# Side-chain requirements at a minibinder–aminotransferase interface

The starting design is a helical minibinder of 71 residues, modelled against a bacterial enzyme of the pyridoxal phosphate-dependent aminotransferase class III fold. All structures and outcomes described here are computed predictions, with no laboratory measurement behind them.

Target sequence: MDSVHVGGIGGTFGGNPVACAAALSVLDIMEDEKLPQRAIQIGEKINTMVKGIMNSCPWISGIRGLGAMQGIVIIDKDHEPDKEHTSRIHQYALENGLIMITAGTDGNVIRTLMPLTIRDNELDQSLEILSNALRVP

Starting design: SKYAEALRKVAEEVRGKENAEIVVKRAQRELSAGKNPKAIIYNVGLYIIIMIEDGEYELAQAVADILRENL

Computed backbone of the complex, before any changes:
Amino acid sequence: MDSVHVGGIGGTFGGNPVACAAALSVLDIMEDEKLPQRAIQIGEKINTMVKGIMNSCPWISGIRGLGAMQGIVIIDKDHEPDKEHTSRIHQYALENGLIMITAGTDGNVIRTLMPLTIRDNELDQSLEILSNALRVP
Amino acid sequence: SKYAEALRKVAEEVRGKENAEIVVKRAQRELSAGKNPKAIIYNVGLYIIIMIEDGEYELAQAVADILRENL
């Protein structure tokens, strides 16, 4: 059947098996096998861009996520969560037309929300905005 | 459509949860614009997994149940 299942999400499902089973069931009823591939493709583009700028942006601690919903972790010079810097990045992106959310218990994660229906040219434009936002000091 | 009704019910369920509201309202807008409903729902399904990862177990379960019951 499908070439990819979400069972490779690591330890995410260890906390609540009923909720995990329900989430996996929703994904399975979407029978179009190209949807997982598109989500992975979008996520790979985001990851590649972020990793390409991390040396210039020491406040980026890392990136991790699922498909188009990647989380970019923002820290200060002491490696503590930096909510204020995260807010500046988010606001810059919003002002330039990129809708994202902030996440994490400390408010220091940028969560990308590219729709799976996004066209390649729209995705490229979104990545440029995101790159510029992440460079905001 | 069944997708619009499912998303309406999800929107009611996530009321007051700012991040989830943003995700769902975007899904509703995409559906109204004629975008592929299976792609829209799949992306909401990925967000359910993110909610679980963030410890929002009850909300994630409720949203997943609504989608399963209506689709």

Binder helix 3 runs through the middle of the interface, laying Tyr42, Leu46 and several isoleucines against a largely nonpolar target surface that includes Leu27, Met30, Leu66 and Met69. On one side, helix 2 meets target Ile101 and Leu113. On the other, helix 4 follows the target from Gly15 to Val26. Edits always refer to the binder, and each mutant is built on, and compared with, the best design so far, called the working design.

## Helix 4 and the central helix

The model predicts that Y57F weakens the interface. Tyr57, in helix 4, rests against target Gly15 and Asn16, whereas the mutant cannot be placed with confidence. Only a hydroxyl is removed, so this loop may prefer a polar ring tip, although no specific hydrogen bond is evident.

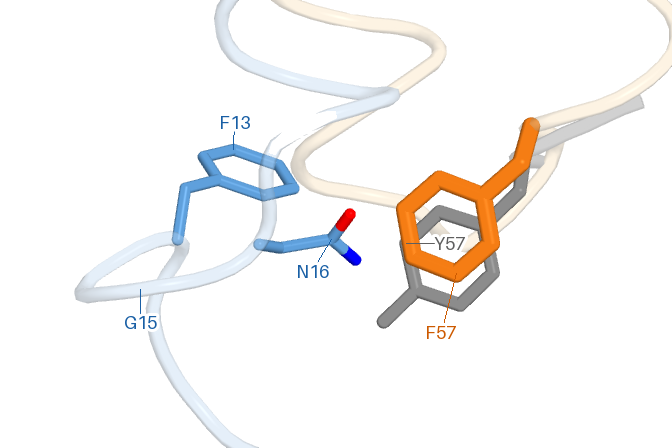
Y57F near target Phe13, Gly15 and Asn16, with the old side chain in gray, the new one in orange and target residues in blue. Each close-up shows one of several predicted models, with close polar atoms joined by dashes; a bond that most other predictions lack is treated as absent in the text.

K35E/L46I improves predicted affinity and becomes the working design. Loop residue 35 touches target Thr117 as either lysine or glutamate. In helix 3, Ile46 keeps the leucine's contact with target Leu27 and adds Leu66 and Met69, while binder Arg68 stops packing against target Ser25. The branched isoleucine may suit this nonpolar patch better, but the two edits cannot be separated here.

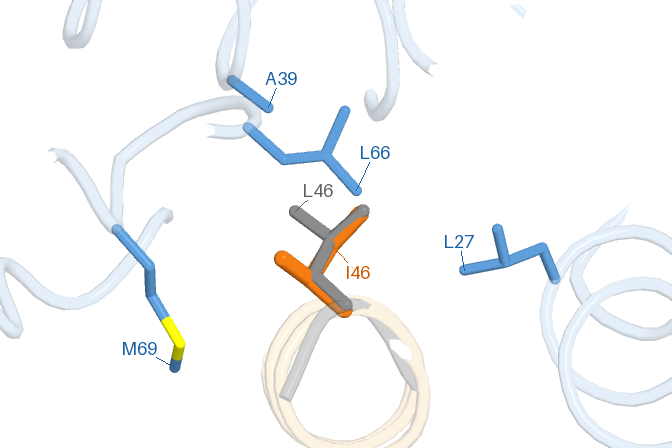
L46I among target Leu27, Ala39, Leu66 and Met69.

Q61E appears to disfavor binding strongly in the model. Gln61, in helix 4, grazes target Val18 and Ala19, and glutamate grazes only Val18. Binder Lys38 also loses target Met30. A charge beside nonpolar residues may be costly, though such faint contacts hardly explain so large an effect.

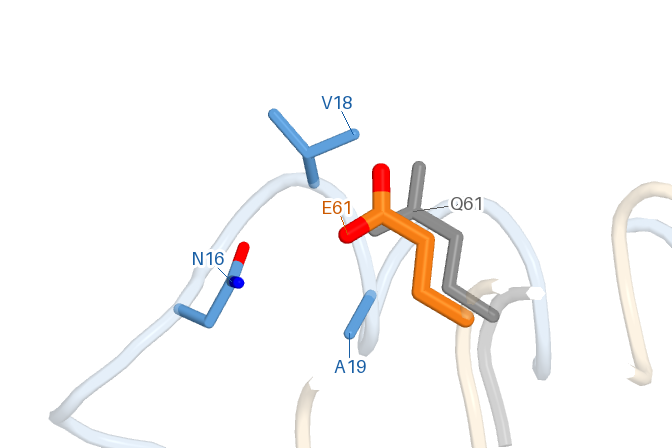
Q61E beside target Asn16, Val18 and Ala19.

I48K is predicted to be highly detrimental. Ile48, in helix 3, lies against target Ala23 and Val26, and the lysine mutant has no reliable placement. The likely cause is a charge forced into a hydrophobic contact.

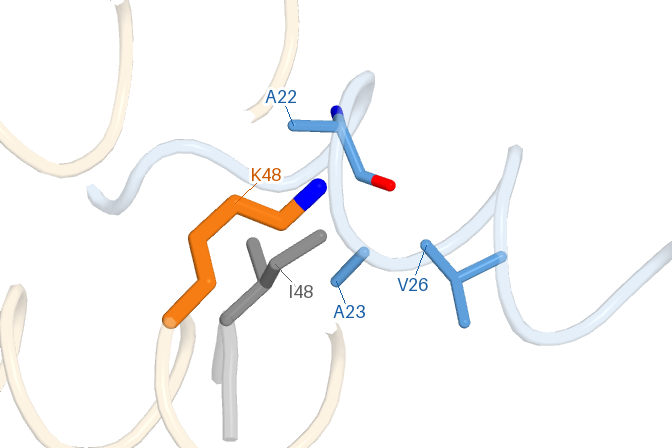
I48K facing target Ala22, Ala23 and Val26.

## The surface around target Arg111

According to the model, D54E strengthens the interface, and it is carried forward. Asp54, in helix 3, has no stable partner, but Glu54 forms a salt bridge with target Arg111. The extra methylene presumably brings the same charge within reach.

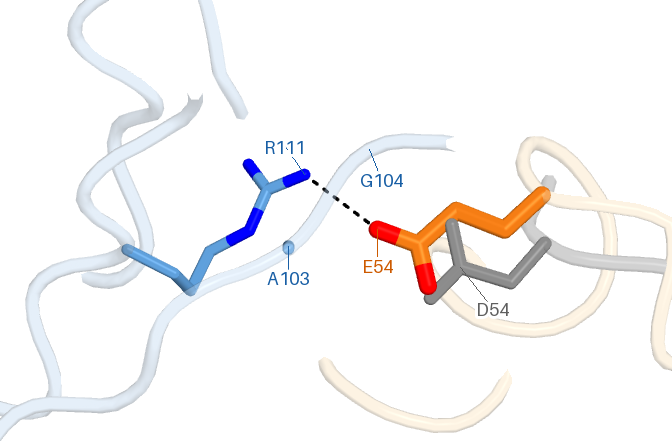
D54E near target Ala103, Gly104 and Arg111.

Predicted affinity declines with I50F. Ile50, one helical turn from Glu54, contacts target Arg111, and phenylalanine adds Leu66 and Met69. Binder Glu35 also gains a hydrogen bond to target Thr117. However, the Glu54 salt bridge disappears, and binder Ile46 and Ile49 lose target Leu66 and Leu27, respectively. The ring seems to make its contacts at its neighbors' expense.

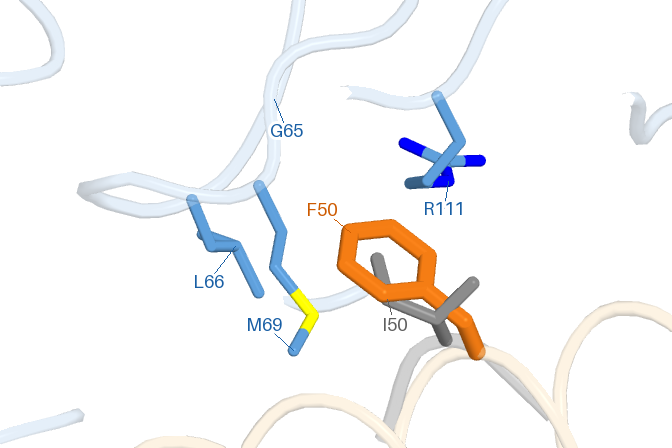
I50F against target Leu66, Met69 and Arg111.

## The target's 113–117 loop and the flanking helices

N43Q appears to favor modelled binding and joins the working design. Asn43, in helix 3, touches target Leu116 and hydrogen-bonds to the backbone of Met114. Glutamine preserves both interactions and also reaches target Met69, suggesting that its length adds packing without sacrificing the amide's bond.

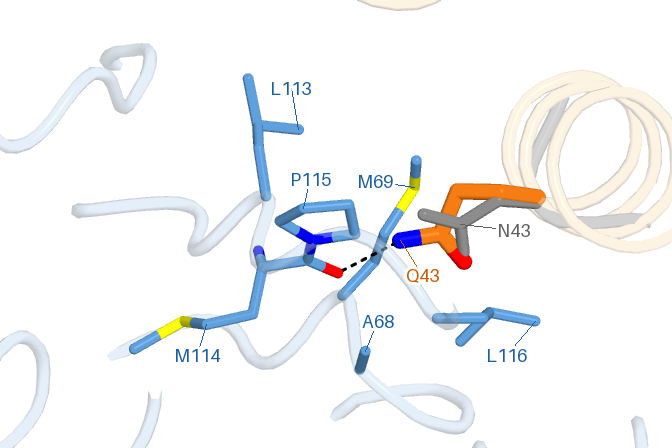
N43Q among target Met69, Met114 and Leu116.

E35L/L67A is expected to be very damaging to binding. In the working design, Glu35 touches target Thr117 and forms a salt bridge with Arg119, while Leu67, in helix 4, covers target Val26. The mutant has no dependable pose. Losing the charge, shrinking the hydrophobic side chain, or both could be responsible.

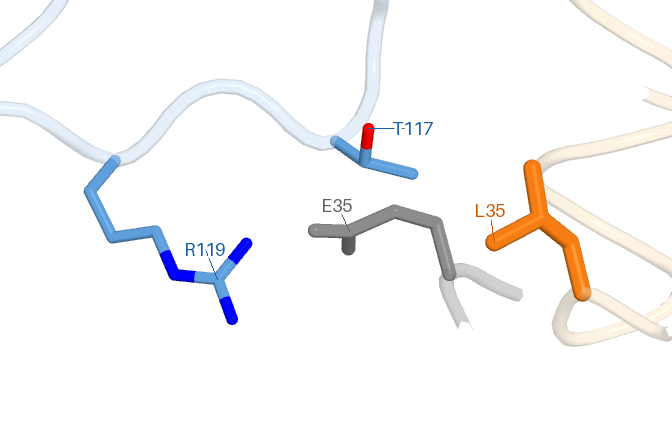
E35L near target Thr117 and Arg119, with the mutant laid onto the earlier design's pose.

The model has V23F weakening the interface sharply. Val23, in helix 2, sits against target Leu113, whereas phenylalanine meets Met69 instead. The Glu35 salt bridge is lost, and binder Lys38 and Tyr42 part from target Met30 and Leu27, respectively. These distant losses suggest that the ring is too large for the helices to settle.

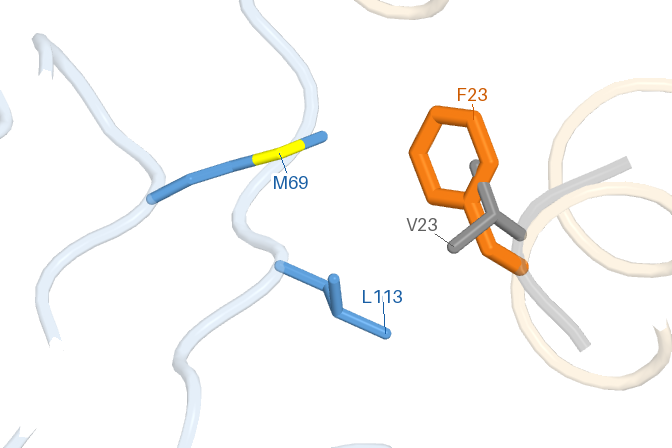
V23F beside target Met69 and Leu113.

N36D/Q43T brings a steep fall in predicted affinity. Loop residue Asn36 only brushes target Thr117, and aspartate makes no lasting contact. Thr43 gives up target Leu116 and the Met114 backbone bond, and scarcely reaches Met69. The Glu35 salt bridge also goes, as do the contacts of binder Lys38 and Ile41 with target Met30. Threonine is plausibly too short, but the new charge at position 36 may contribute.

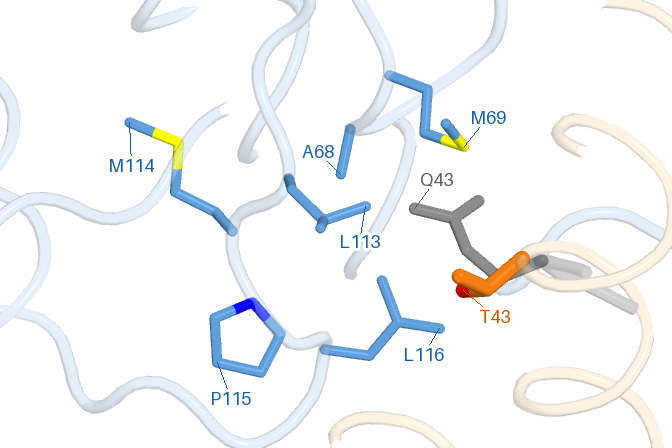
Q43T near target Met69, Met114 and Leu116.

Taken on its own, L67G strongly disfavors predicted binding. Glycine cannot maintain the contact with target Val26, and the binder shifts. Its Arg26 gains a bond to the backbone of target Ile99 and its Ile50 gains target Met69, but Lys38 and Ile41 lose target Met30, and Tyr42 loses Leu27. Leu67 may anchor this edge, and glycine could also destabilize helix 4.

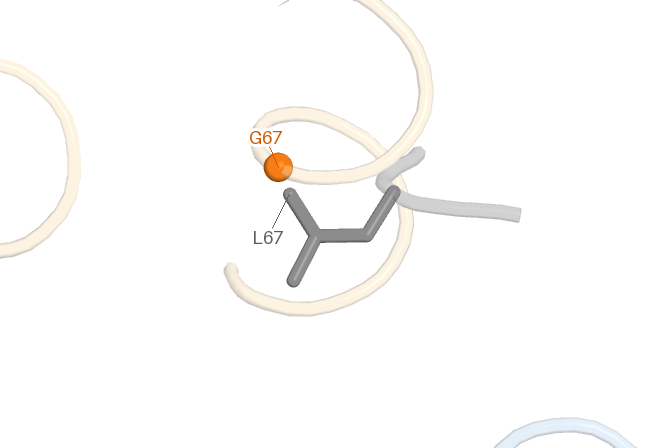
L67G, with the old binder laid onto the new pose and no target residue close enough to be drawn.

Q43Y is likewise predicted to be severely detrimental. Tyrosine retains target Met69 and Leu116 and adds packing from Leu113 to Pro115, while its backbone hydrogen bond moves from Met114 to Leu113. Binder Lys38 also gains target Glu33. The broader contact does not explain the decline, but the site may favor a slender amide with glutamine's reach.

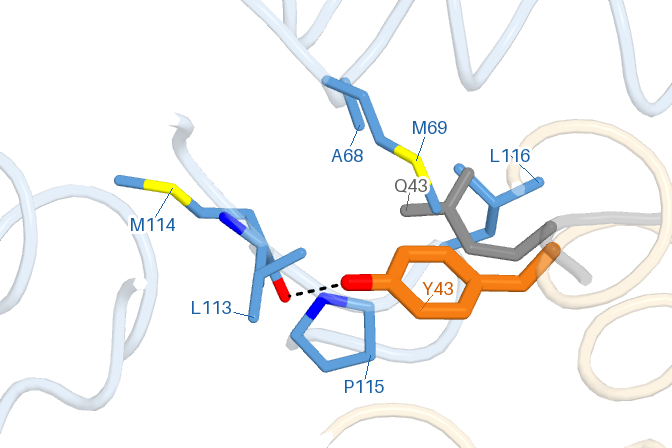
Q43Y against target Met69 and the loop from Leu113 to Leu116.

## Target Ile99, Ile101 and the interface edges

The model finds that Y47G/L67M greatly weakens the interface. Tyr47, in helix 3, spans target Met69 and Ile101, and Leu67 contacts target Val26, but the mutant cannot be positioned reliably. Removing the ring probably leaves a cavity, though methionine at the sensitive position 67 may share the blame.

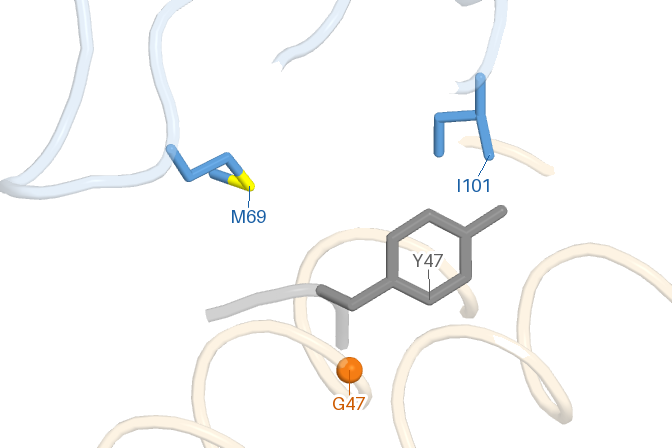
Y47G beside target Met69 and Ile101.

Predicted affinity drops heavily with I22L/E54L. Ile22, in helix 2, ordinarily rests on target Ile101, and Glu54 pairs with target Arg111. No trustworthy arrangement emerges for the mutant. Leucine cannot form that salt bridge, which is a plausible cause, but altered packing at position 22 may also matter.

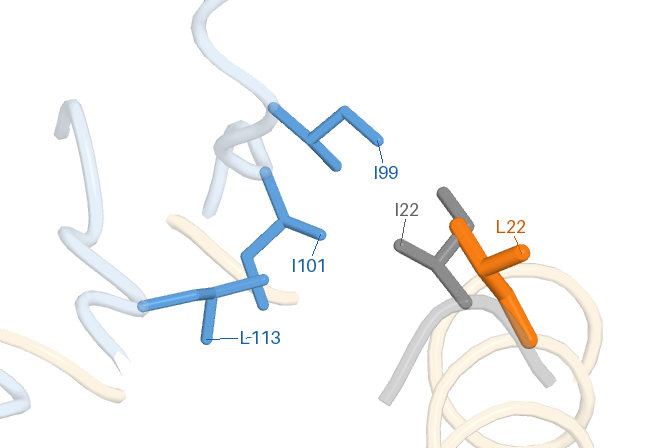
I22L near target Ile99, Ile101 and Leu113, with the mutant laid onto the earlier design's pose.

Taken together, R26E/E35K appears to favor predicted binding and is adopted. In helix 2, Arg26 hydrogen-bonds to the backbone of target Leu113, whereas Glu26 lies against Ile99. The restored Lys35 keeps target Thr117 but forfeits the Arg119 salt bridge, and binder Glu30 gains a hydrogen bond to Thr117. Neither edit can be credited alone, but the two lost polar interactions seem dispensable in this combination.

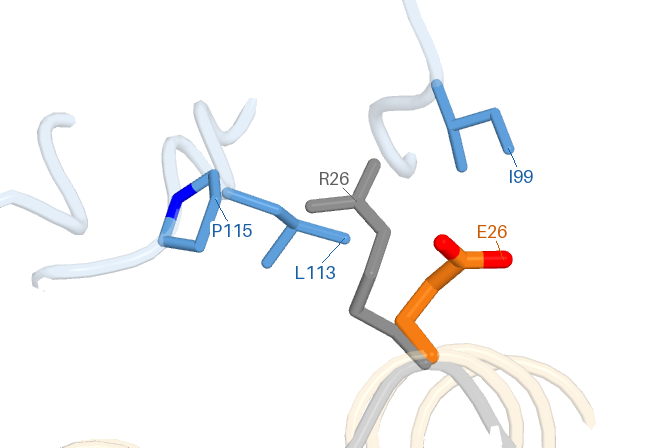
R26E near target Ile99, Leu113 and Pro115.

For modelled binding, L67F is highly detrimental. Leucine's contact with target Val26 gives way to a complex with no well-defined pose. Since glycine also fares badly, the site seems to need a particular size and shape, which hydrophobic bulk alone does not supply.

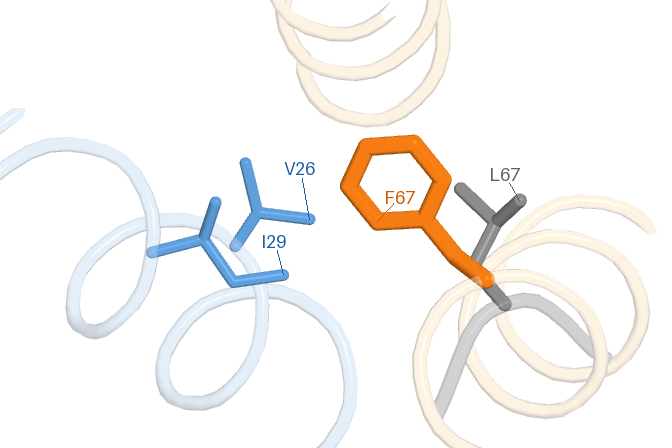
L67F facing target Val26 and Ile29.

The model indicates that N36Y weakens the interface markedly. Asn36 only skims target Thr117, yet the mutant cannot be placed with any certainty. That contact does not account for the result, and the asparagine may instead help shape the binder's loop.

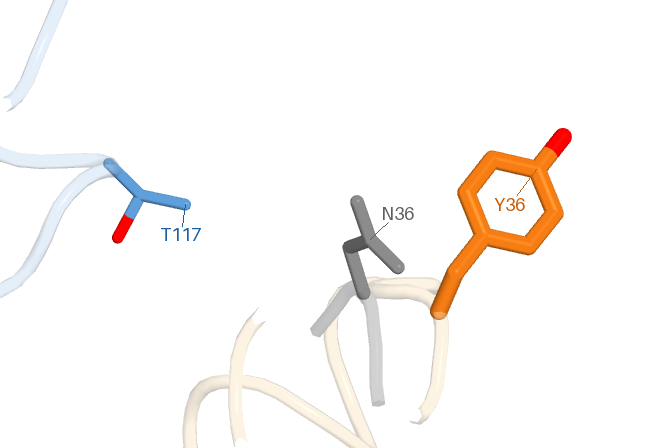
N36Y beside target Thr117.

## What the target favors

The best design overall carries R26E/N43Q/L46I/D54E, with position 35 back at lysine. Its interface is confidently modelled, and it is predicted to bind far better than the starting design.

Final design: SKYAEALRKVAEEVRGKENAEIVVKEAQRELSAGKNPKAIIYQVGIYIIIMIEEGEYELAQAVADILRENL

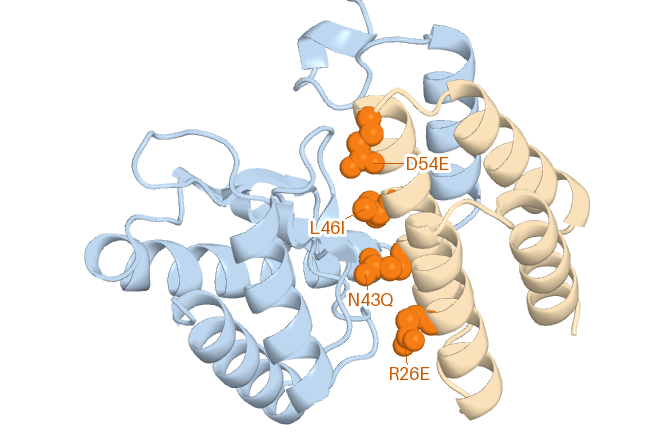
The final complex, with the target in pale blue, the binder in pale orange and side chains that differ from the start as orange spheres.

The predictions favor a closely fitted hydrophobic core. On the binder, this means compact aliphatic residues at Val23, Ile46, Ile48 and Ile50, with Leu67 over target Val26. Tyr42, which is never varied, and Ile22 and Tyr47, which are changed only in pairs, complete the main packing surface.

Around this core, the model prefers polar groups of suitable length: Gln43 for the target's Met114 backbone and Met69, and Glu54 for target Arg111. It also favors keeping Tyr57 and Asn36, while Glu26 and Lys35 are supported as a pair.

The predictions argue against charge at positions 48 and 61, new aromatic rings at 23, 36, 43, 50 and 67, and removal of the side chain at 67. Added contacts appear most useful when they leave the surrounding packing and hydrogen bonds in place.